Designing a minibinder against a bacterial AMP-binding enzyme C-terminal domain

The site on this AMP-binding enzyme C-terminal domain poses a mixed chemical problem. Nonpolar side chains from strands and a helix lie among lysines, glutamates and exposed backbone, so a binder must cover a greasy surface while accommodating the polar groups around it. All structures here are modelled, and every reported effect on binding comes from calculation rather than experiment.

Target sequence: MPAVVAKPDEKWGEVPCAFIEMVKDKPVSEKELIDFCKETLAGFKVPKKVVFCDLPKTSTGKIQKFELRKQV

Starting binder: GYDELDDRVDRLAGVIAADGHPRHIAAAIMLQANFNDLLRRLGRSDDPALNRRLIRETAREIARIFRRFLPPALARRALRRRRAIFRELARMN

Predicted complex (target, then binder):
């Protein structure tokens, strides 16, 4: 499950940072995901960073992006 | 505001990425990146014609991503949900 937030950037103003909660035993790498994004997206939309972590959620399952923005 | 639509996009991204396939995860990331960029641009513009164009262009970009990265059944499901989200976004602008 991904959540993408904006990270400040000197060159572009803001760039995406992707946080990903993985299902067990599903190997994927930051490089692989960024490479797929580069196939299609303009450079400023390609995530600068991919972080694999548990995602903060409310009791209804809404992703709490405010908490993720504190990490960027 | 756009908080409810943002939540709907995040939930769609979760559906797309649920099986953990790297291409599906990438498509979900690209959905969210495109939607975030759209909301940022809409927040900086009061021009209705520009806003409608940005919404249409973003919808088309996301459709291309879904068709390229998702198997047909998942792509059809994702496109239906994208259409509903973007219809509501257009109504708000």
């Amino acid at each position: 499950m991904p959540a993408v937030v904006a990270k400040p950037d000197e060159k572009w103003g803001e760039v995406p940072c992707a946080f990903i909660e993985m299902v067990k035993d599903k190997p994927v790498s930051e490089k692989e995901l960024i490479d797929f994004c580069k196939e299609t997206l303009a450079g400023f939309k390609v995530p600068k960073k991919v972080v694999f972590c548990d995602l903060p959620k409310t009791s209804t399952g809404k992703i709490q992006k405010f908490e993720l923005r504190k990490q960027v | 505001g756009y908080d409810e639509l943002d939540d709907r996009v995040d939930r769609l991204a979760g559906v797309i990425a649920a099986d953990g396939h790297p291409r599906h995860i990438a498509a979900a990331i690209m959905l969210q990146a495109n939607f975030n960029d759209l909301l940022r641009r809409l927040g900086r513009s009061d021009d209705p014609a520009l806003n409608r164009r940005l919404i249409r262009e973003t919808a088309r970009e996301i459709a291309r991503i879904f068709r390229r990265f998702l198997p047909p059944a998942l792509a059809r499901r994702a496109l239906r949900r994208r259409r509903a989200i973007f219809r509501e976004l257009a109504r708000m602008n």

The binder lays its second helix across the site, with its first and third helices on the flanks. Each step changes the template, meaning the best design so far, and is compared with it.

1. I25V/I65K. Binder I25, in the second helix, packs against target I20, M22 and L33, while I65, in the third, rests on target T40. Predicted binding is reduced. V25 no longer reaches M22. K65 still meets T40, but binder R68 loses its salt bridge to target E39, which pairs with binder R23 instead. Either the smaller side chain or the added charge could be responsible.

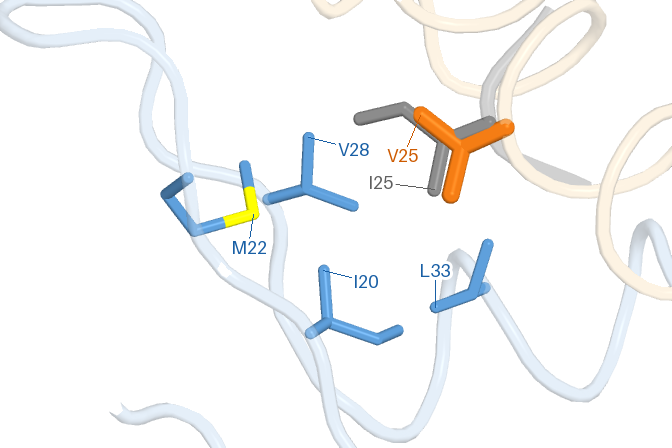
I25V beside target I20, M22, V28 and L33, with the old side chain gray, the new one orange and target residues blue. Dashes in these pictures mark polar contacts in a single prediction; some don't hold up in repeat predictions, and the text doesn't count them.

2. A26V/M30Y. In the second helix, A26 touches target F36, and M30 lies against target C37 and L41. The pair greatly reduces predicted binding. V26 adds contact with C37, whereas Y30 gives it up and keeps L41. Two bulkier residues a turn apart may crowd the target helix, though their effects cannot be separated here.

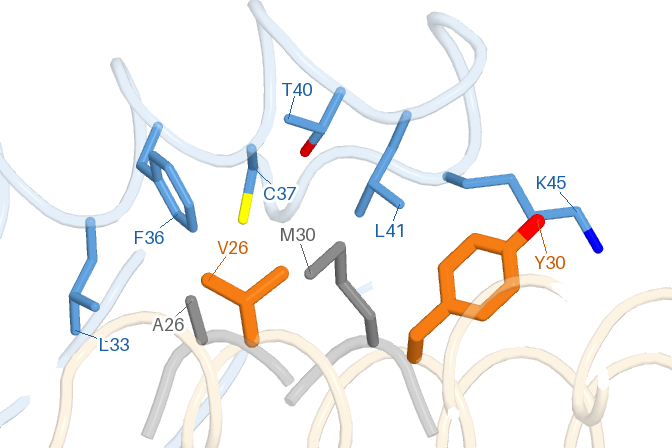
A26V/M30Y with target F36, C37, T40 and L41.

3. D37S. Binder D37, farther along the second helix, packs against target F44 and K45. With serine, predicted binding is reduced. S37 hardly reaches either residue, and a new salt bridge from binder R40 to target E14 does not make up the difference. Aspartate's length and its negative charge beside a lysine probably both help.

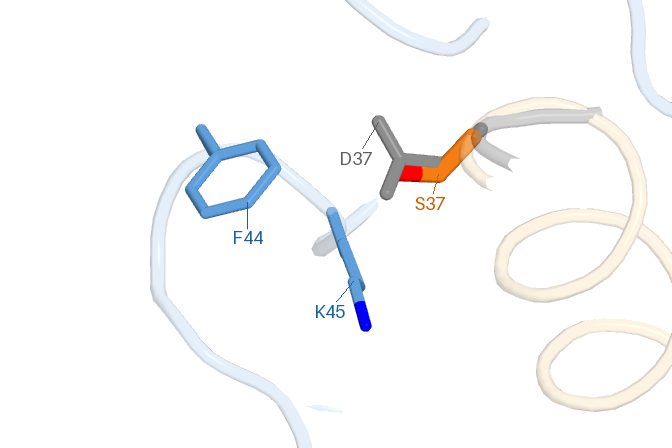
D37S with target F44 and K45.

4. A26W. This change again replaces the alanine facing target F36. Predicted binding is sharply reduced. W26 touches target L33, F36, C37 and P47, but binder M30 loses target C37 and binder N34 loses its hydrogen bond to target K45. The large ring seems to gain its contacts by displacing its neighbours.

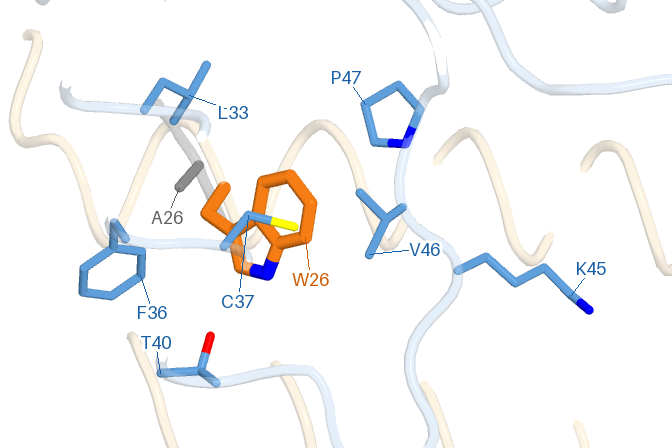
A26W among target L33, F36, C37 and P47.

5. G14L/N36L. G14, in the first helix, grazes target M1, and N36, in the second, hydrogen-bonds to the backbone of target V4. Predicted binding is essentially unchanged, and the template stays. L14 packs on M1, and L36 on target V5 and A6. The V4 hydrogen bond disappears, as do binder R11's bond to the target T60 backbone and binder A13's contact with target P2. Gains and losses may cancel.

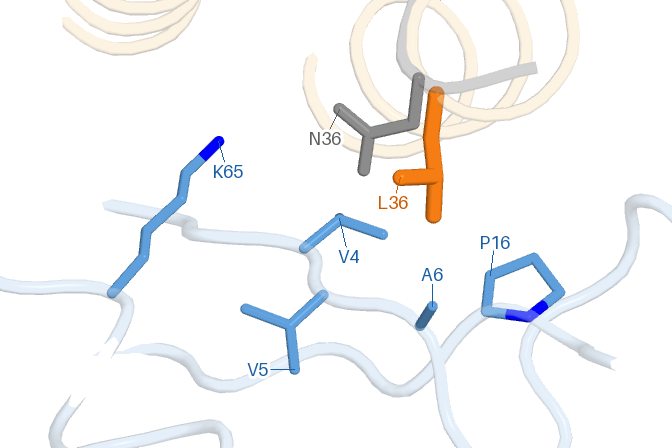
N36L with target V4, V5 and A6.

6. I65W. Tryptophan replaces the third-helix isoleucine resting on target T40. A large reduction in predicted binding follows. W65 keeps T40 and adds target L41, with no contact lost elsewhere, so the contacts do not explain the result. The ring may be too bulky where the helices meet.

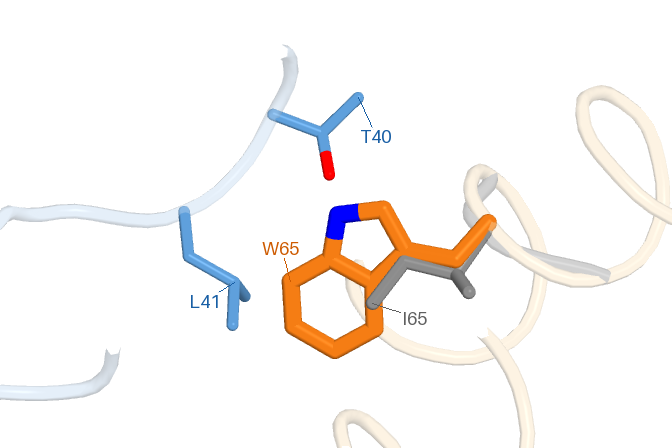
I65W with target T40 and L41.

7. R40K. Binder R40, late in the second helix, only brushes target E14. Lysine improves predicted binding, and this design becomes the template. K40 forms a salt bridge with E14 while the other contacts hold. Both residues are positive, so the advantage probably lies in how the shorter lysine places its charge.

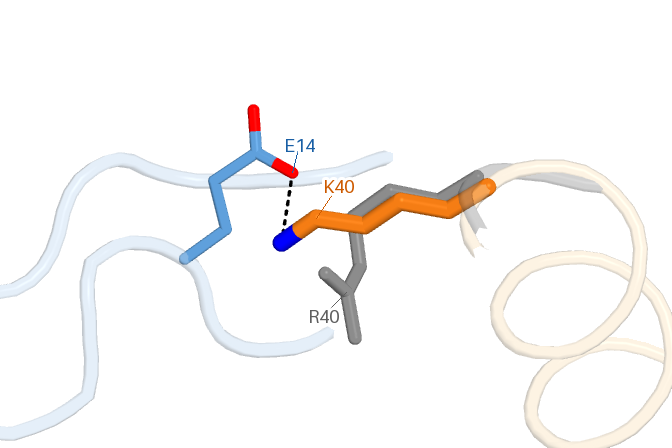
R40K with target E14.

8. R23Y/I65H. R23, early in the second helix, lies on target F36, and I65 on target T40. Predicted binding is much reduced. Y23 retains F36, and H65 touches T40 and L41. However, binder F69 shifts from F36 to T40, and binder I25 loses target I20. The changes are confounded, but the result fits step 6 in suggesting that a ring suits position 65 poorly.

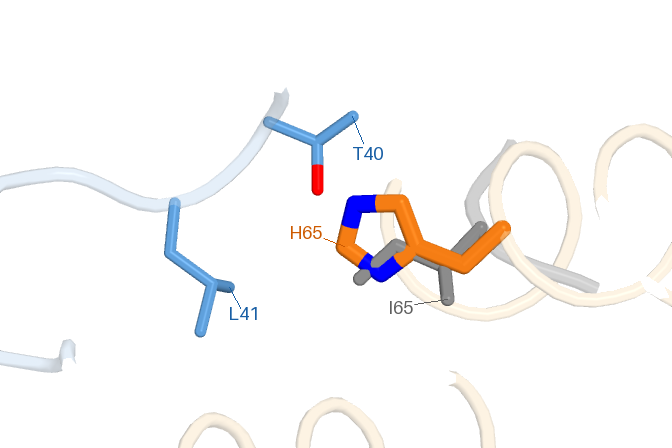
I65H with target T40 and L41.

9. I25L. The isoleucine against target I20, M22 and L33 becomes its isomer. Predicted binding is improved, and L25 joins K40 in the template. Leucine keeps I20 and L33 and trades M22 for target P2. Branching farther from the backbone than isoleucine or valine, it may fit this nonpolar patch better, and it also favors a helix.

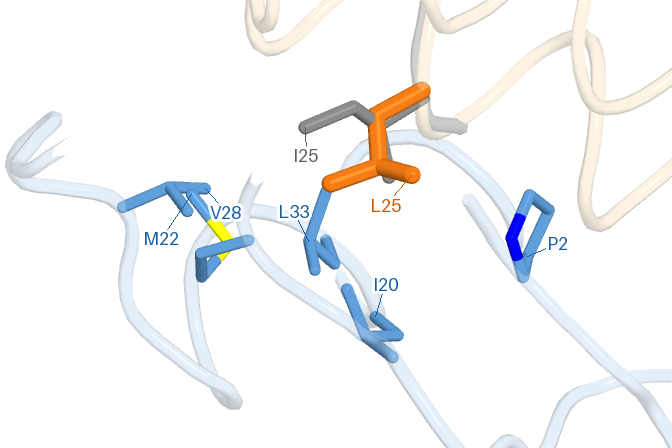
I25L among target P2, I20, M22 and L33.

10. N36H. Histidine replaces the asparagine bonded to the target V4 backbone. Predicted binding is strongly reduced. H36 lacks that bond and packs only against target A6, while binder I29 moves from target P47 to I20. Leucine also gave up the bond in step 5 but covered both V5 and A6, so histidine may offer too little in exchange.

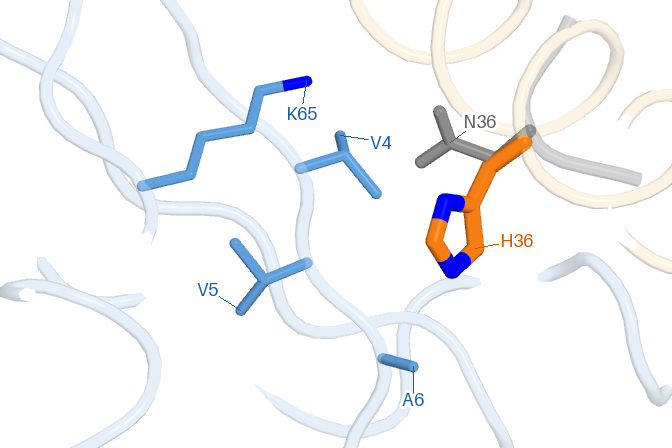
N36H with target V4, V5 and A6.

11. D3E/M30R. D3, in the first helix, forms a salt bridge with target K62 in this template, and M30 packs on target C37 and L41. Together the changes reduce predicted binding markedly. E3 barely reaches K62. R30 touches C37 and hydrogen-bonds to its backbone and to target T40, but leaves L41, and binder D37 loses target F44. Putting a charge in a nonpolar spot is a plausible cost, although it is not isolated.

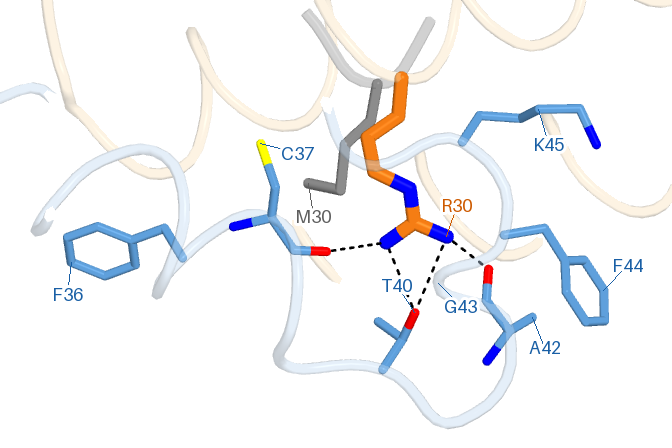
M30R with target F36, C37, T40 and F44.

12. G14L. The glycine that grazes target M1 is now replaced on its own. The reduction in predicted binding is large. L14 packs against M1, but as in step 5, binder R11 loses target T60 and binder A13 loses target P2. Bulk here probably pushes the first helix out of place. N36L may have offset this earlier, though the template was different then.

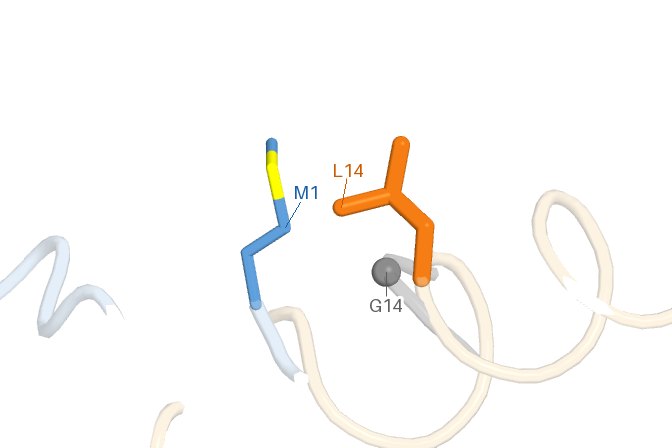
G14L with target M1.

13. G20E/A33V. G20, in the loop before the second helix, has only a glancing contact with target K26, and A33, within that helix, scarcely touches target L41 and K45. Predicted binding is improved, and both changes enter the template. E20 packs along target M22, V23 and K24 and hydrogen-bonds to the backbone of the last two, while binder D19 gains a backbone bond to K24. V33 packs against target V4, P16 and K45. Binder L25 shifts from target P2 and I20 to M22 and V28. Loop anchoring and fuller packing could each contribute.

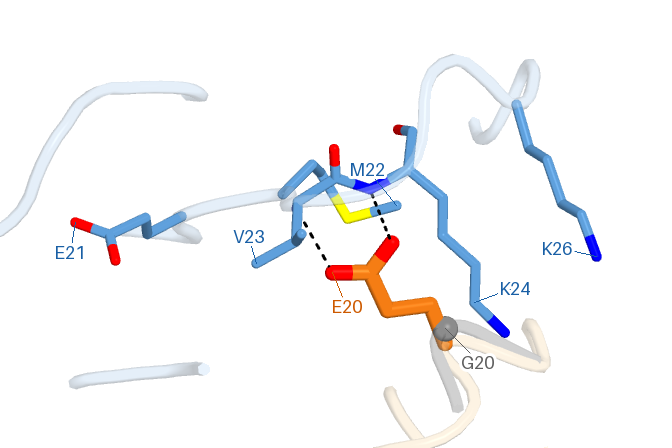
G20E beside target M22, V23, K24 and K26.

14. D3E. In the current template, binder D3 only just touches target K62. Lengthening it leaves predicted binding about the same, and the change is not kept. E3 packs against K62 and forms a salt bridge, perhaps too exposed to water to add much. This points to M30R as the likelier problem in step 11.

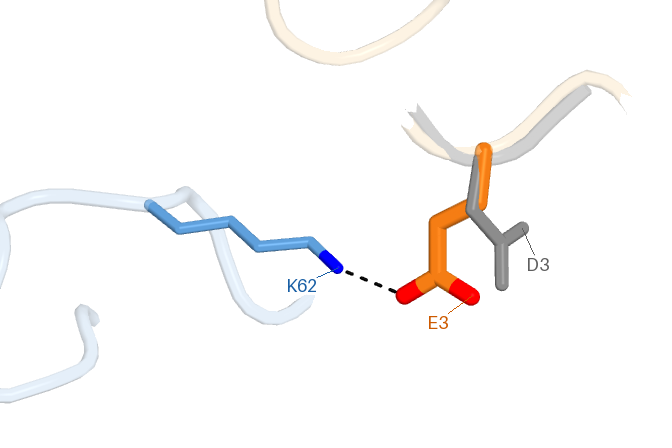
D3E with target K62.

15. D6E. Binder D6, in the first helix, forms a salt bridge with target K65. Predicted binding is effectively unchanged, so D6 stays. E6 makes the same bridge, suggesting that the flexible lysine accommodates either length of acid.

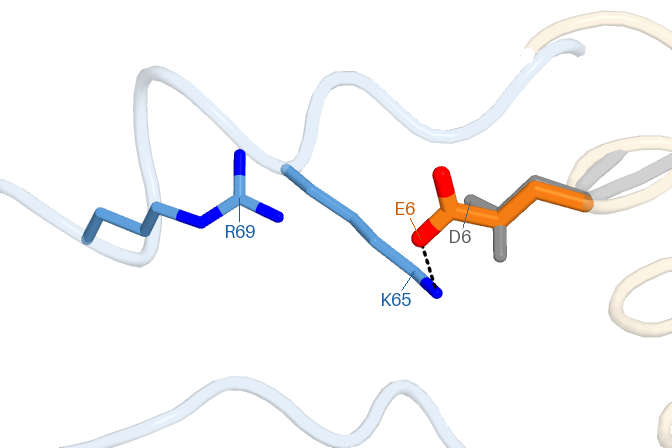
D6E with target K65 and R69.

16. M30Y. The methionine against target C37 and L41 becomes tyrosine, this time alone. The result is reduced predicted binding. Y30 touches target T40 and L41 but loses C37, and binder I29 and F69 lose target A18 and F36, respectively. Methionine, being flexible and nonpolar, seems to fit here better than a rigid ring or a charged chain.

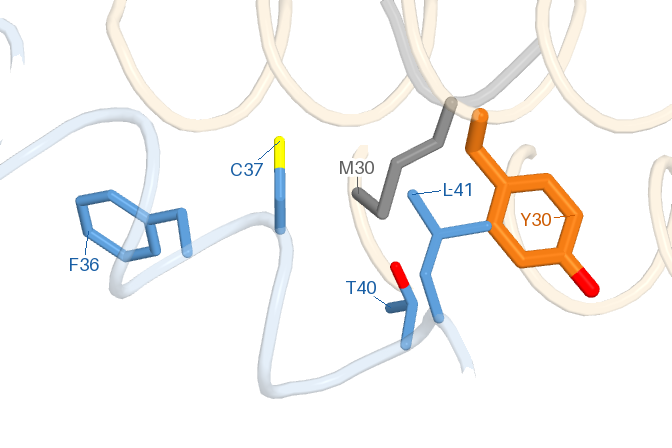
M30Y with target C37, T40 and L41.

17. E20Q/N34D. Binder E20 holds the target loop from M22 to K24, and N34, in the second helix, hydrogen-bonds to target K45. Predicted binding is nearly unchanged, and neither change is adopted. Q20 keeps both backbone hydrogen bonds but stops packing on K24, and binder D19 loses its bond there. D34 forms a salt bridge with K45. The effects may offset each other, or both may be small.

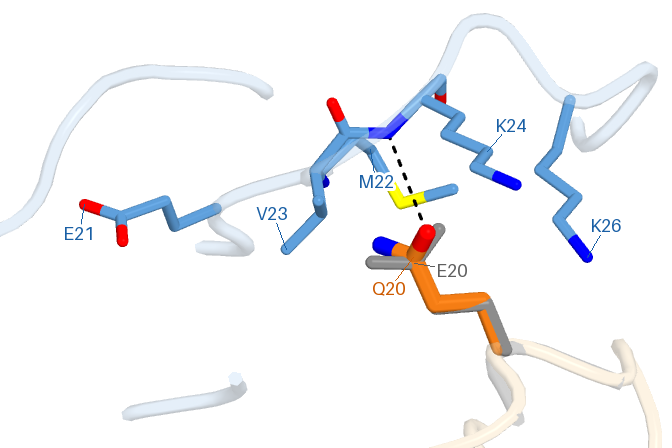
E20Q beside target M22, V23 and K24.

The best design is the template from step 13, carrying G20E/I25L/A33V/R40K. Its predicted binding is greatly improved over the start, and its interface is modelled with confidence.

Final binder: GYDELDDRVDRLAGVIAADEHPRHLAAAIMLQVNFNDLLKRLGRSDDPALNRRLIRETAREIARIFRRFLPPALARRALRRRRAIFRELARMN

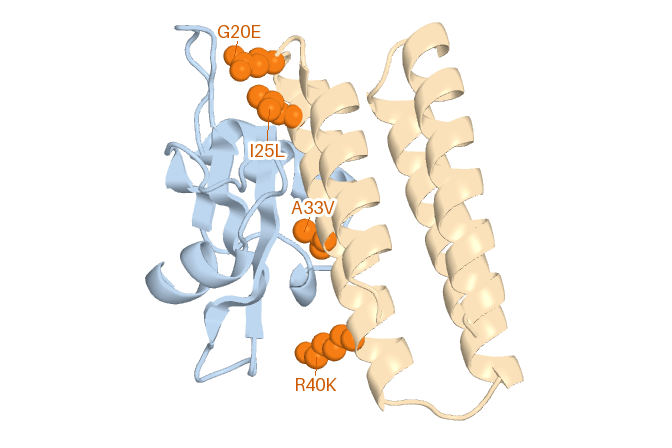
The final complex, with the target pale blue, the binder pale orange and side chains that differ from the start as orange spheres.

The predictions favor a binder whose second helix carries the interface with moderately sized nonpolar side chains: leucine at 25 against target M22 and V28, isoleucine at 29 against P2 and A18, and methionine at 30 against C37 and L41. Position 26 does best small, as alanine facing target F36, and isoleucine at 65 suits target T40. Valine at 33 and a hydrogen-bonding residue at 20, which reaches the target V23 and K24 backbone, are favored as a pair.

Around this core, the models favor lysine at 40 for target E14, aspartate at 37 for target K45 and asparagine at 36 for the target V4 backbone. Either acid serves at binder positions 3 and 6. They disfavor rings at 26, 30 and 65, histidine at 36, serine at 37, leucine alone at 14 and probably a positive charge at 30. A larger side chain appears useful only when its new contacts leave the rest of the interface well seated.